Interviewer: The target is a dinitrogenase iron-molybdenum cofactor biosynthesis domain-containing protein.

Target sequence: MKRIALSTFNNRISSRLDSADEIQILTLKDKLVKKTETIRIIPSSPLDKIQQILELNPDVLICGGLTQLCDSKLKNSKINVIPWVKGNTEEVLKEFIEGRLSETELTSEKIN

Starting nanobody, numbered sequentially along the chain: QVQLVESGGGSVQPGGSLRLSCVVSGYTFSIFQRGWFRQVPGKGLEWVSGILISGGIPYYADSVKGRFTISQDNAKNTVYLQMNSLKPEDTAMYYCAATLSPPFTTELLAYWGKGTQVTVSS

Designer: All structures and outcomes here are computed predictions, untested by experiment.

Interviewer: Is Gly55→Asn with Leu108→Glu in the nanobody harmful or helpful?

Designer: Very harmful, the prediction suggests, with no reliable binding arrangement. Leu108 in CDR3 normally lies against the target's Val33 to Thr36 strand, and a charge may suit that spot poorly. But Gly55 in CDR2, whose backbone hydrogen-bonds to target Glu90, changes too, so the blame is uncertain.

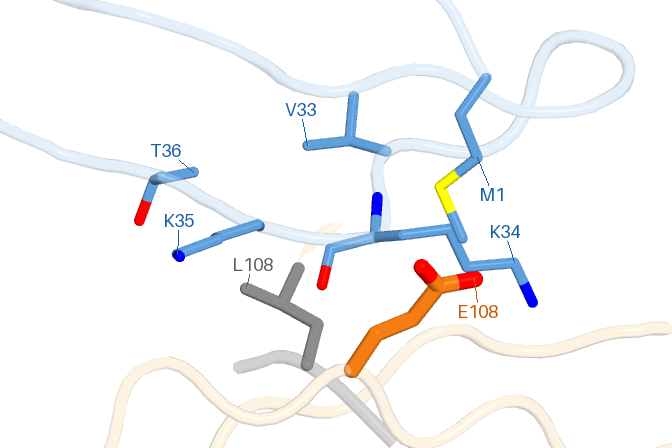
Leu108→Glu overlaid on the parent pose near target Val33 to Thr36, with the old side chain gray, the new orange and target residues blue. These views use one predicted model apiece and draw its polar contacts as dashes; some don't hold up in repeat predictions, and the text doesn't count them.

Interviewer: Compare the parent sequence with a variant carrying Ser54→Tyr, Ile57→Asn, Tyr59→Asp and Glu107→Trp. Which binds more tightly?

Designer: The parent, by a wide predicted margin. The variant has no dependable pose. It replaces the side chains that hydrogen-bond to target Glu90 and pair with target Lys35, and puts small polar groups where Ile57 and Tyr59 cover the target's helix.

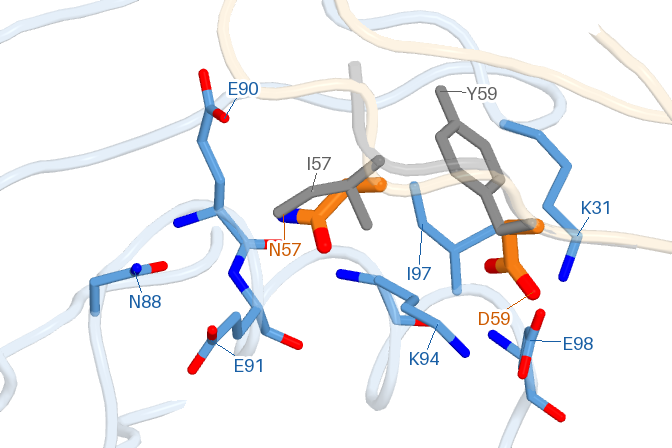
Ile57→Asn and Tyr59→Asp overlaid on the parent pose near target Glu90, Lys94 and Glu98.

Interviewer: Does Ala110→Tyr in CDR3 help or harm the complex?

Designer: It harms the modelled complex. Alanine only grazes target Lys34, while tyrosine rests against both Lys34 and Leu32. The nanobody's Leu108 loses touch with target Lys35, but the contacts don't clearly explain the decline.

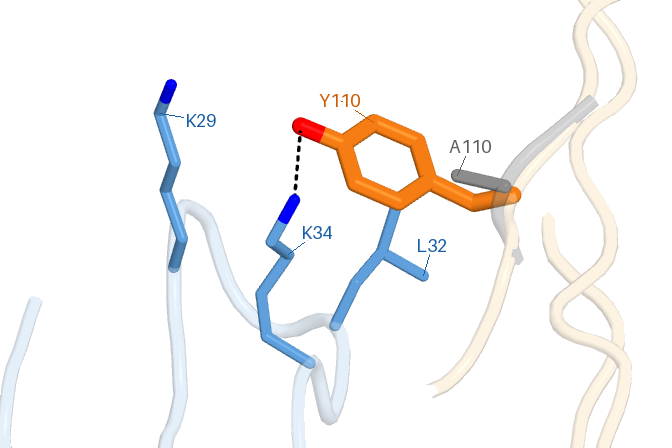
Ala110→Tyr beside target Leu32 and Lys34.

Interviewer: Characterise the effect of Gln33→Ser in CDR1.

Designer: Strongly unfavourable: predicted binding suffers, and no convincing pose remains. Glutamine hydrogen-bonds to the backbone of target Lys31 and Val33 while touching target Leu32. Serine is polar too, but probably too short to reach.

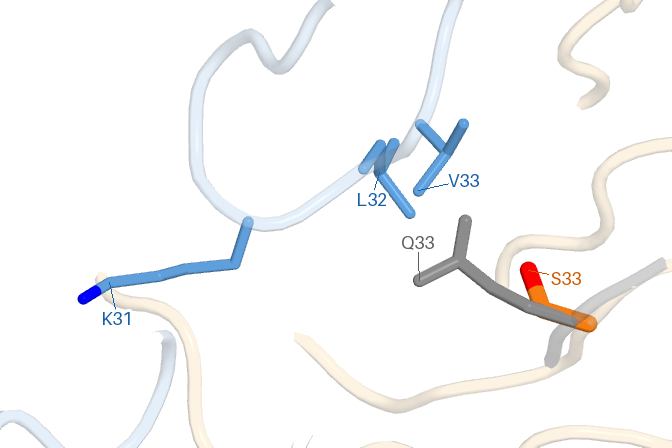
Gln33→Ser overlaid on the parent pose beside target Lys31, Leu32 and Val33.

Interviewer: Is Gly55→Ser with Ala110→Glu harmful or helpful?

Designer: Helpful, according to the prediction, so this becomes the parent sequence. Ser55 hydrogen-bonds to and rests against target Glu90, where glycine offered only backbone. Glu110 touches target Leu32 and forms a salt bridge with Lys34, a charge pairing unavailable to alanine or tyrosine. The nanobody's Pro58 also gains a backbone hydrogen bond to target Lys94. Either substitution could account for the gain.

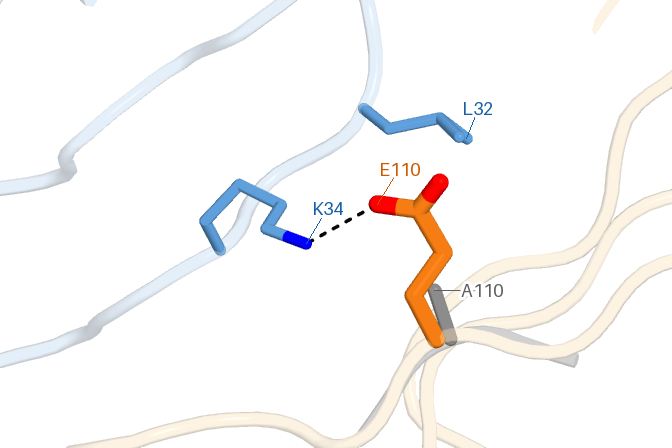
Ala110→Glu beside target Leu32 and Lys34.

Interviewer: Which binds more tightly, the Leu108→Pro variant or this new parent?

Designer: The parent is predicted to, by far, and the variant's placement is unreliable. Leu108 makes a backbone-to-backbone hydrogen bond with target Lys34. Proline lacks an amide hydrogen and restricts the chain, which probably disrupts pairing along the strand.

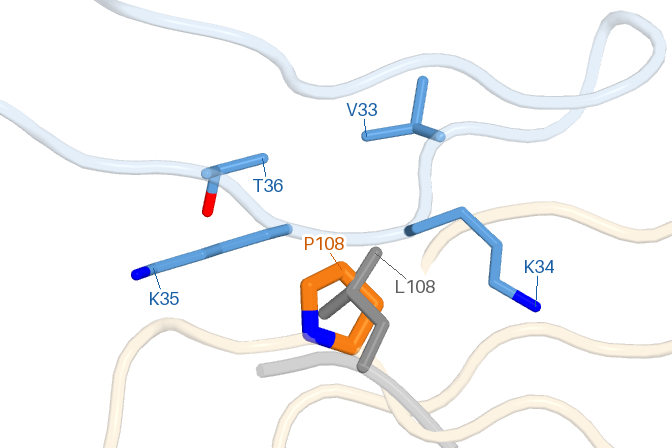
Leu108→Pro near target Val33 to Thr36.

Interviewer: Do Gln33→Leu, Ser55→Pro, Thr99→Ser and Leu108→Trp together help or harm the complex?

Designer: They do severe predicted harm, leaving no trustworthy pose. Leucine cannot supply Gln33's side-chain hydrogen bonds, and proline lacks Ser55's hydroxyl. Serine offers target Leu32 less surface, and tryptophan may crowd the strand. These effects cannot be separated.

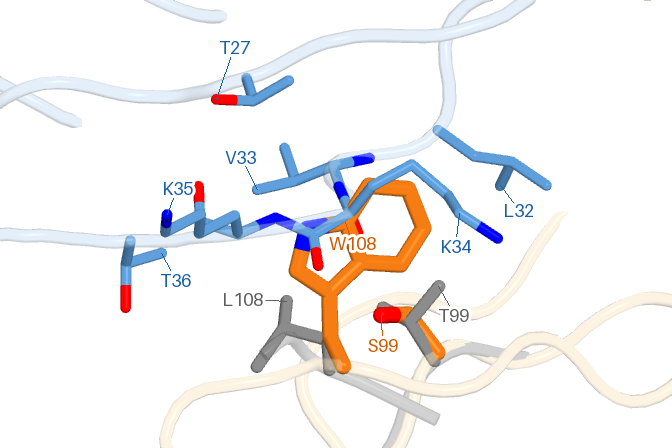
Leu108→Trp and Thr99→Ser overlaid on the parent pose near target Leu32 to Thr36.

Interviewer: Characterise the effect of Gln33→Thr, Ser54→Lys, Ser55→His and Glu107→Gln.

Designer: Very unfavourable in the model, with no settled pose. Shortening Gln33 could be enough, as serine suggested. The variant also replaces both serines facing target Glu90 and removes the charge that pairs with target Lys35.

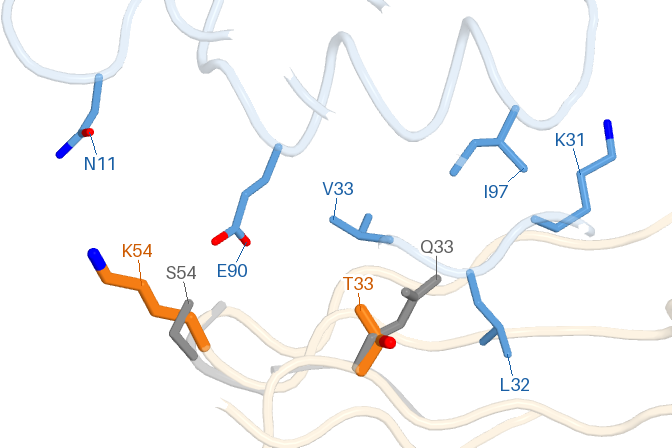
Gln33→Thr and Ser54→Lys with target Lys31 to Val33 and Glu90.

Interviewer: Is Phe32→Gly in CDR1 harmful or helpful?

Designer: Very harmful, apparently: the prediction no longer places the nanobody reliably. The ring lies against target Val33 and Thr36. Glycine removes that nonpolar surface and may loosen the loop carrying Gln33.

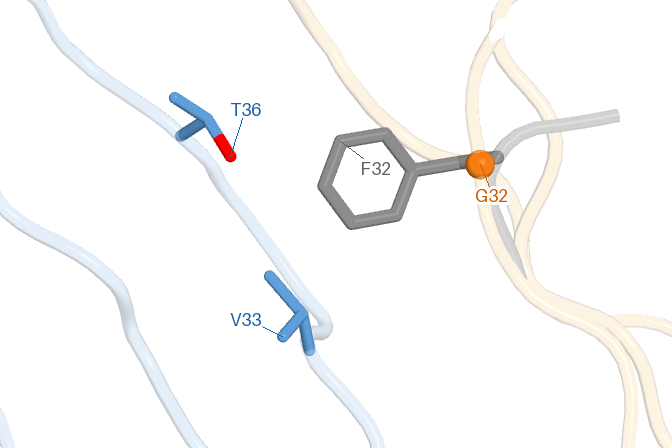
Phe32→Gly beside target Val33 and Thr36.

Interviewer: How does a variant with Ser55→Asn, Ile57→Val, Tyr59→Asp and Thr106→Ser compare with the parent?

Designer: The parent is expected to bind far better, and the variant finds no credible pose. Three substitutions look mild, but Tyr59→Asp removes a ring lying across target Lys94, Ile97 and Glu98 and brings negative charge near that glutamate. It is a plausible culprit, though never tried alone.

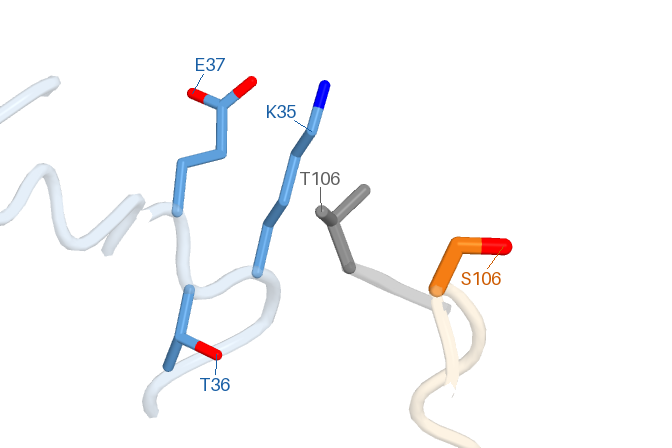
Thr106→Ser overlaid on the parent pose beside target Lys35, Thr36 and Glu37.

Interviewer: Does Glu107→Pro help or harm the complex?

Designer: It is predicted to harm it. Glutamate forms a salt bridge with target Lys35, whereas proline only brushes Lys34 and Lys35. The lost bridge need not be the cause, since proline also constrains the backbone between nanobody residues 106 and 108, both bonded to the target's strand.

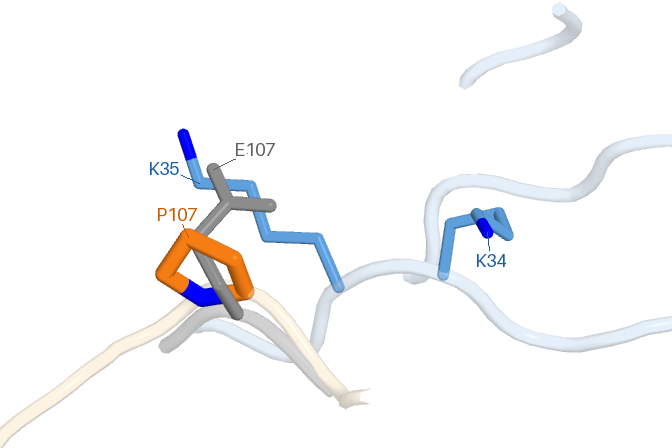
Glu107→Pro beside target Lys34 and Lys35.

Interviewer: Characterise the effect of Phe32→Leu, Ser55→Arg, Ile57→Lys and Leu108→Asp.

Designer: Strongly unfavourable for computed binding, with no reliable arrangement. Positive charges might seem suited to target Glu90 and Glu91, but Ile57 also touches target Lys94. The variant additionally loses the Phe32 ring and Leu108's nonpolar surface, so no single cause stands out.

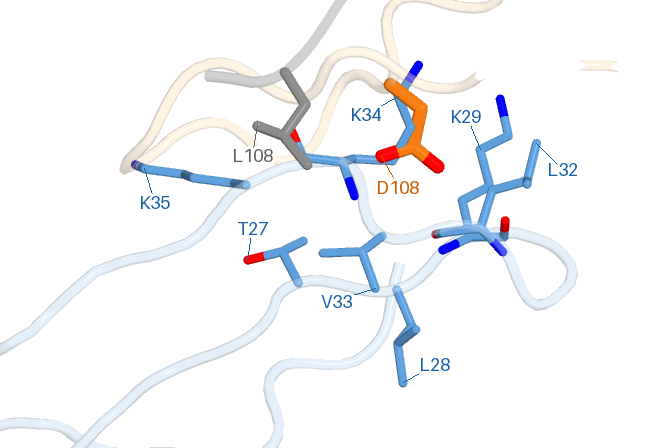
Leu108→Asp overlaid on the parent pose near target Leu32 to Lys35.

Interviewer: Is Leu52→Pro in CDR2 harmful or helpful?

Designer: Very harmful by prediction, and the pose becomes uncertain. Leucine sits against target Glu90 and Leu93. Proline reaches less far and may distort the loop facing that helix.

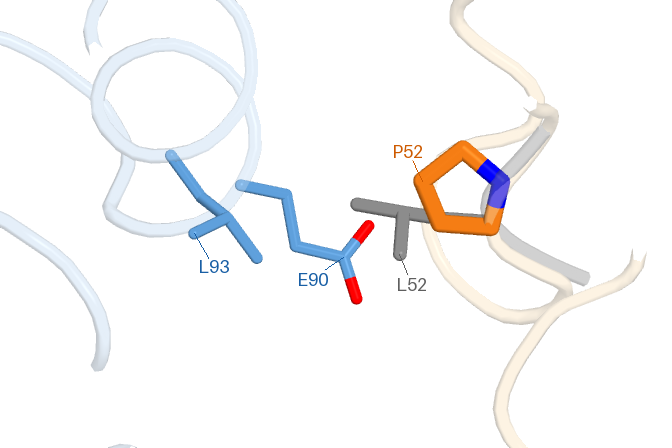
Leu52→Pro overlaid on the parent pose beside target Glu90 and Leu93.

Interviewer: Which binds more tightly, the Thr99→Val variant or the parent?

Designer: The variant is predicted to, and it becomes the parent. Both side chains touch target Leu32 from CDR3, but valine has a methyl in place of the hydroxyl, probably a better match for leucine. Elsewhere, the nanobody's Leu108 regains contact with target Lys35, while its Phe32 loses target Thr36.

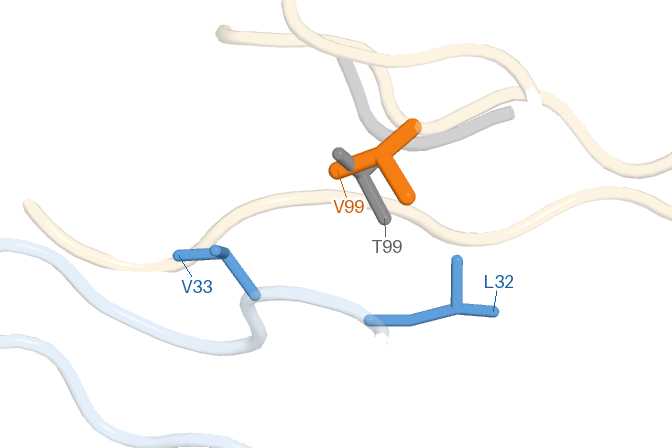
Thr99→Val beside target Leu32 and Val33.

Interviewer: Does Leu52→Phe with Tyr59→Pro help or harm the complex?

Designer: It greatly harms the modelled complex. Residue 52 moves from target Glu90 and Leu93 to Ile97, and Pro59 keeps only Glu98 of tyrosine's partners. Ser55 loses its hydrogen bond to target Glu90, and Ile57 leaves target Glu90 and Glu91. CDR2 seems displaced, though this pair cannot show which substitution is responsible.

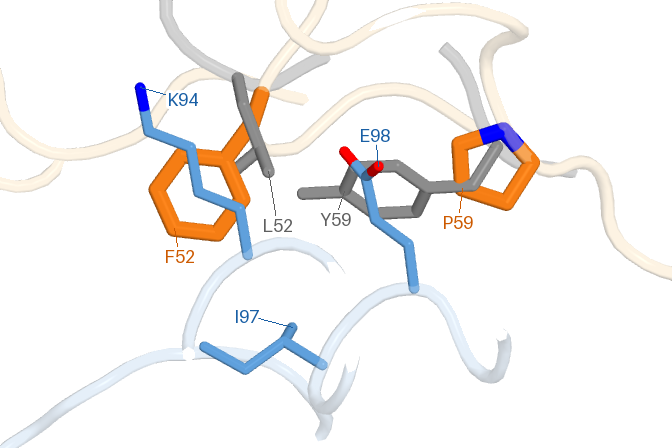
Leu52→Phe and Tyr59→Pro near target Lys94, Ile97 and Glu98, with the old binder overlaid on the new pose.

Interviewer: Characterise the effect of Ile57→Arg with Tyr59→Arg.

Designer: Very unfavourable: predicted binding suffers and no firm pose emerges. Despite the helix's glutamates, these positions also touch target Lys94, and Tyr59 covers target Ile97. Nonpolar coverage seems more useful here than positive charge.

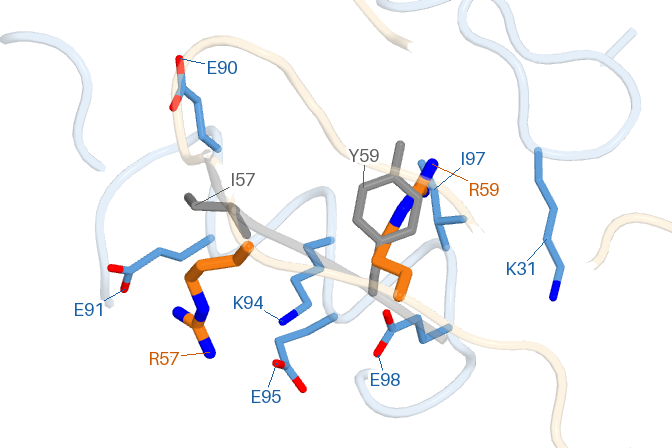
Ile57→Arg and Tyr59→Arg near target Glu90, Glu91, Lys94, Ile97 and Glu98.

Interviewer: Are Leu52→Ile, Ile57→Leu, Val99→Asp and Leu108→Ser harmful or helpful together?

Designer: Very harmful, the model suggests, with no dependable placement. The first two alter shape but stay nonpolar. The others look likelier causes: aspartate brings charge against target Leu32, and serine strips away most of Leu108's packing surface.

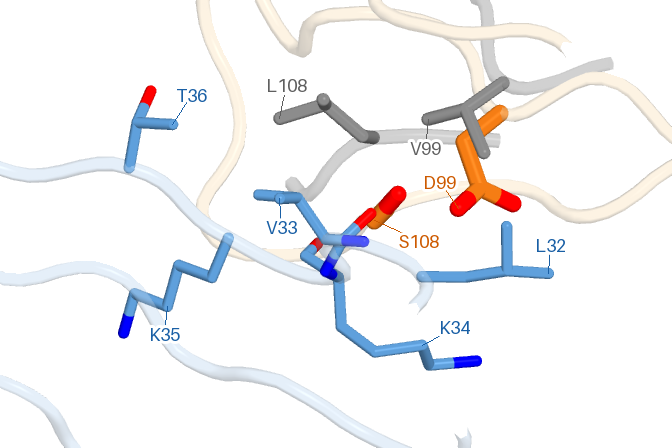
Leu108→Ser and Val99→Asp overlaid on the parent pose near target Leu32 to Thr36.

Interviewer: Compare the parent with a variant carrying Leu52→Phe, Pro58→Thr, Thr106→Ser and Glu107→Asp. Which binds more tightly?

Designer: The variant, as computed, so all four carry forward. Phe52 keeps leucine's contacts with target Glu90 and Leu93, which casts suspicion on Pro59 in the earlier pair. Thr58 retains the backbone bond to target Lys94. Ser106 retains its backbone bond to target Thr36 but packs only against Lys35. Asp107 gives up the salt bridge to that lysine, so the bridge appears dispensable. The contacts don't explain the gain, and no one substitution can claim it.

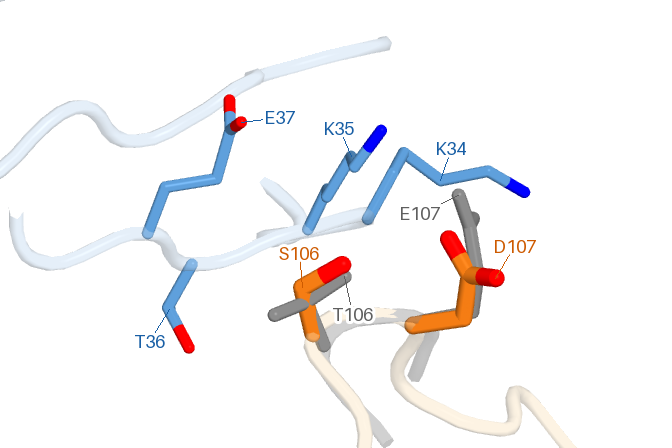
Thr106→Ser and Glu107→Asp beside target Lys34 to Glu37.

Interviewer: Does Ser106→Asp help or harm the complex?

Designer: Neither; it is roughly neutral in the prediction, and serine stays. Aspartate keeps the backbone bond and adds packing against target Thr36 and Glu37, but repulsion from Glu37 may offset that.

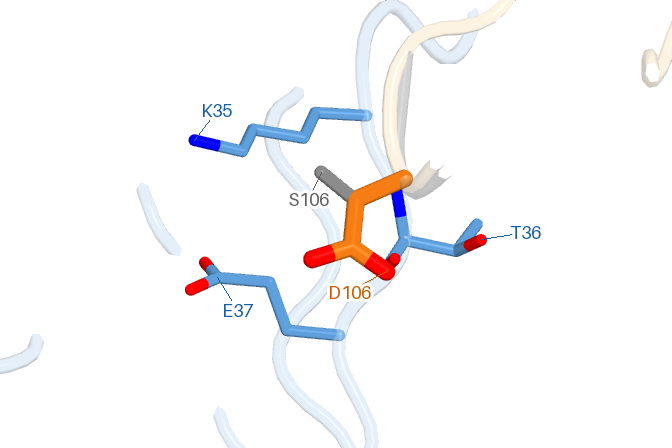
Ser106→Asp beside target Lys35, Thr36 and Glu37.

Interviewer: Which design is best overall?

Designer: The one carrying Leu52→Phe, Gly55→Ser, Pro58→Thr, Thr99→Val, Thr106→Ser, Glu107→Asp and Ala110→Glu. It is predicted to bind far better than the start, with a confidently modelled interface.

Final sequence: QVQLVESGGGSVQPGGSLRLSCVVSGYTFSIFQRGWFRQVPGKGLEWVSGIFISSGITYYADSVKGRFTISQDNAKNTVYLQMNSLKPEDTAMYYCAAVLSPPFTSDLLEYWGKGTQVTVSS

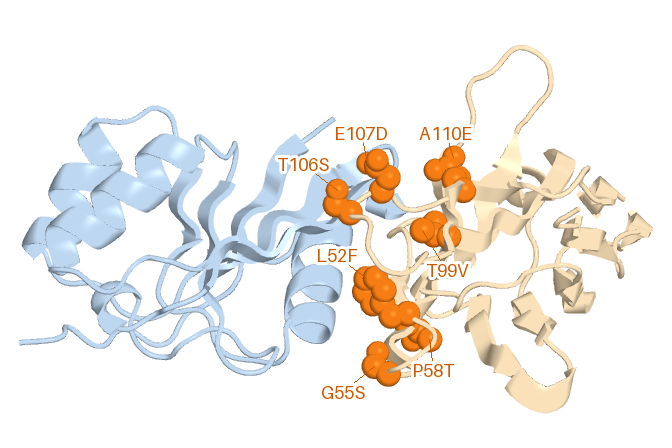
The final complex, target pale blue and nanobody pale orange, with side chains that differ from the start as orange spheres.

Interviewer: What does this target want from a binder?

Designer: Along its strand, the predictions favour backbone pairing through nanobody residues 106 and 108, with leucine at 108 and an aromatic Phe32 against target Val33. Gln33 supplies a polar side chain long enough to reach the target's backbone. Target Leu32 suits nonpolar company from the nanobody's Val99, Phe37 and Trp112, and target Lys34 accepts a salt bridge from Glu110.

On the helix, they favour nonpolar or aromatic coverage from Phe52, Ile57 and Tyr59, with a small hydrogen-bonding Ser55 beside target Glu90. The framework adds Trp47 against target Ile97, and Tyr60 and Lys65 bonding to target Glu98.

They disfavour shortening Gln33, stripping Phe32, tyrosine at 110, and proline at 52, 107 or 108. Charges at 57, 59, 99 or 108 also look unwise, though that evidence comes only from combined substitutions.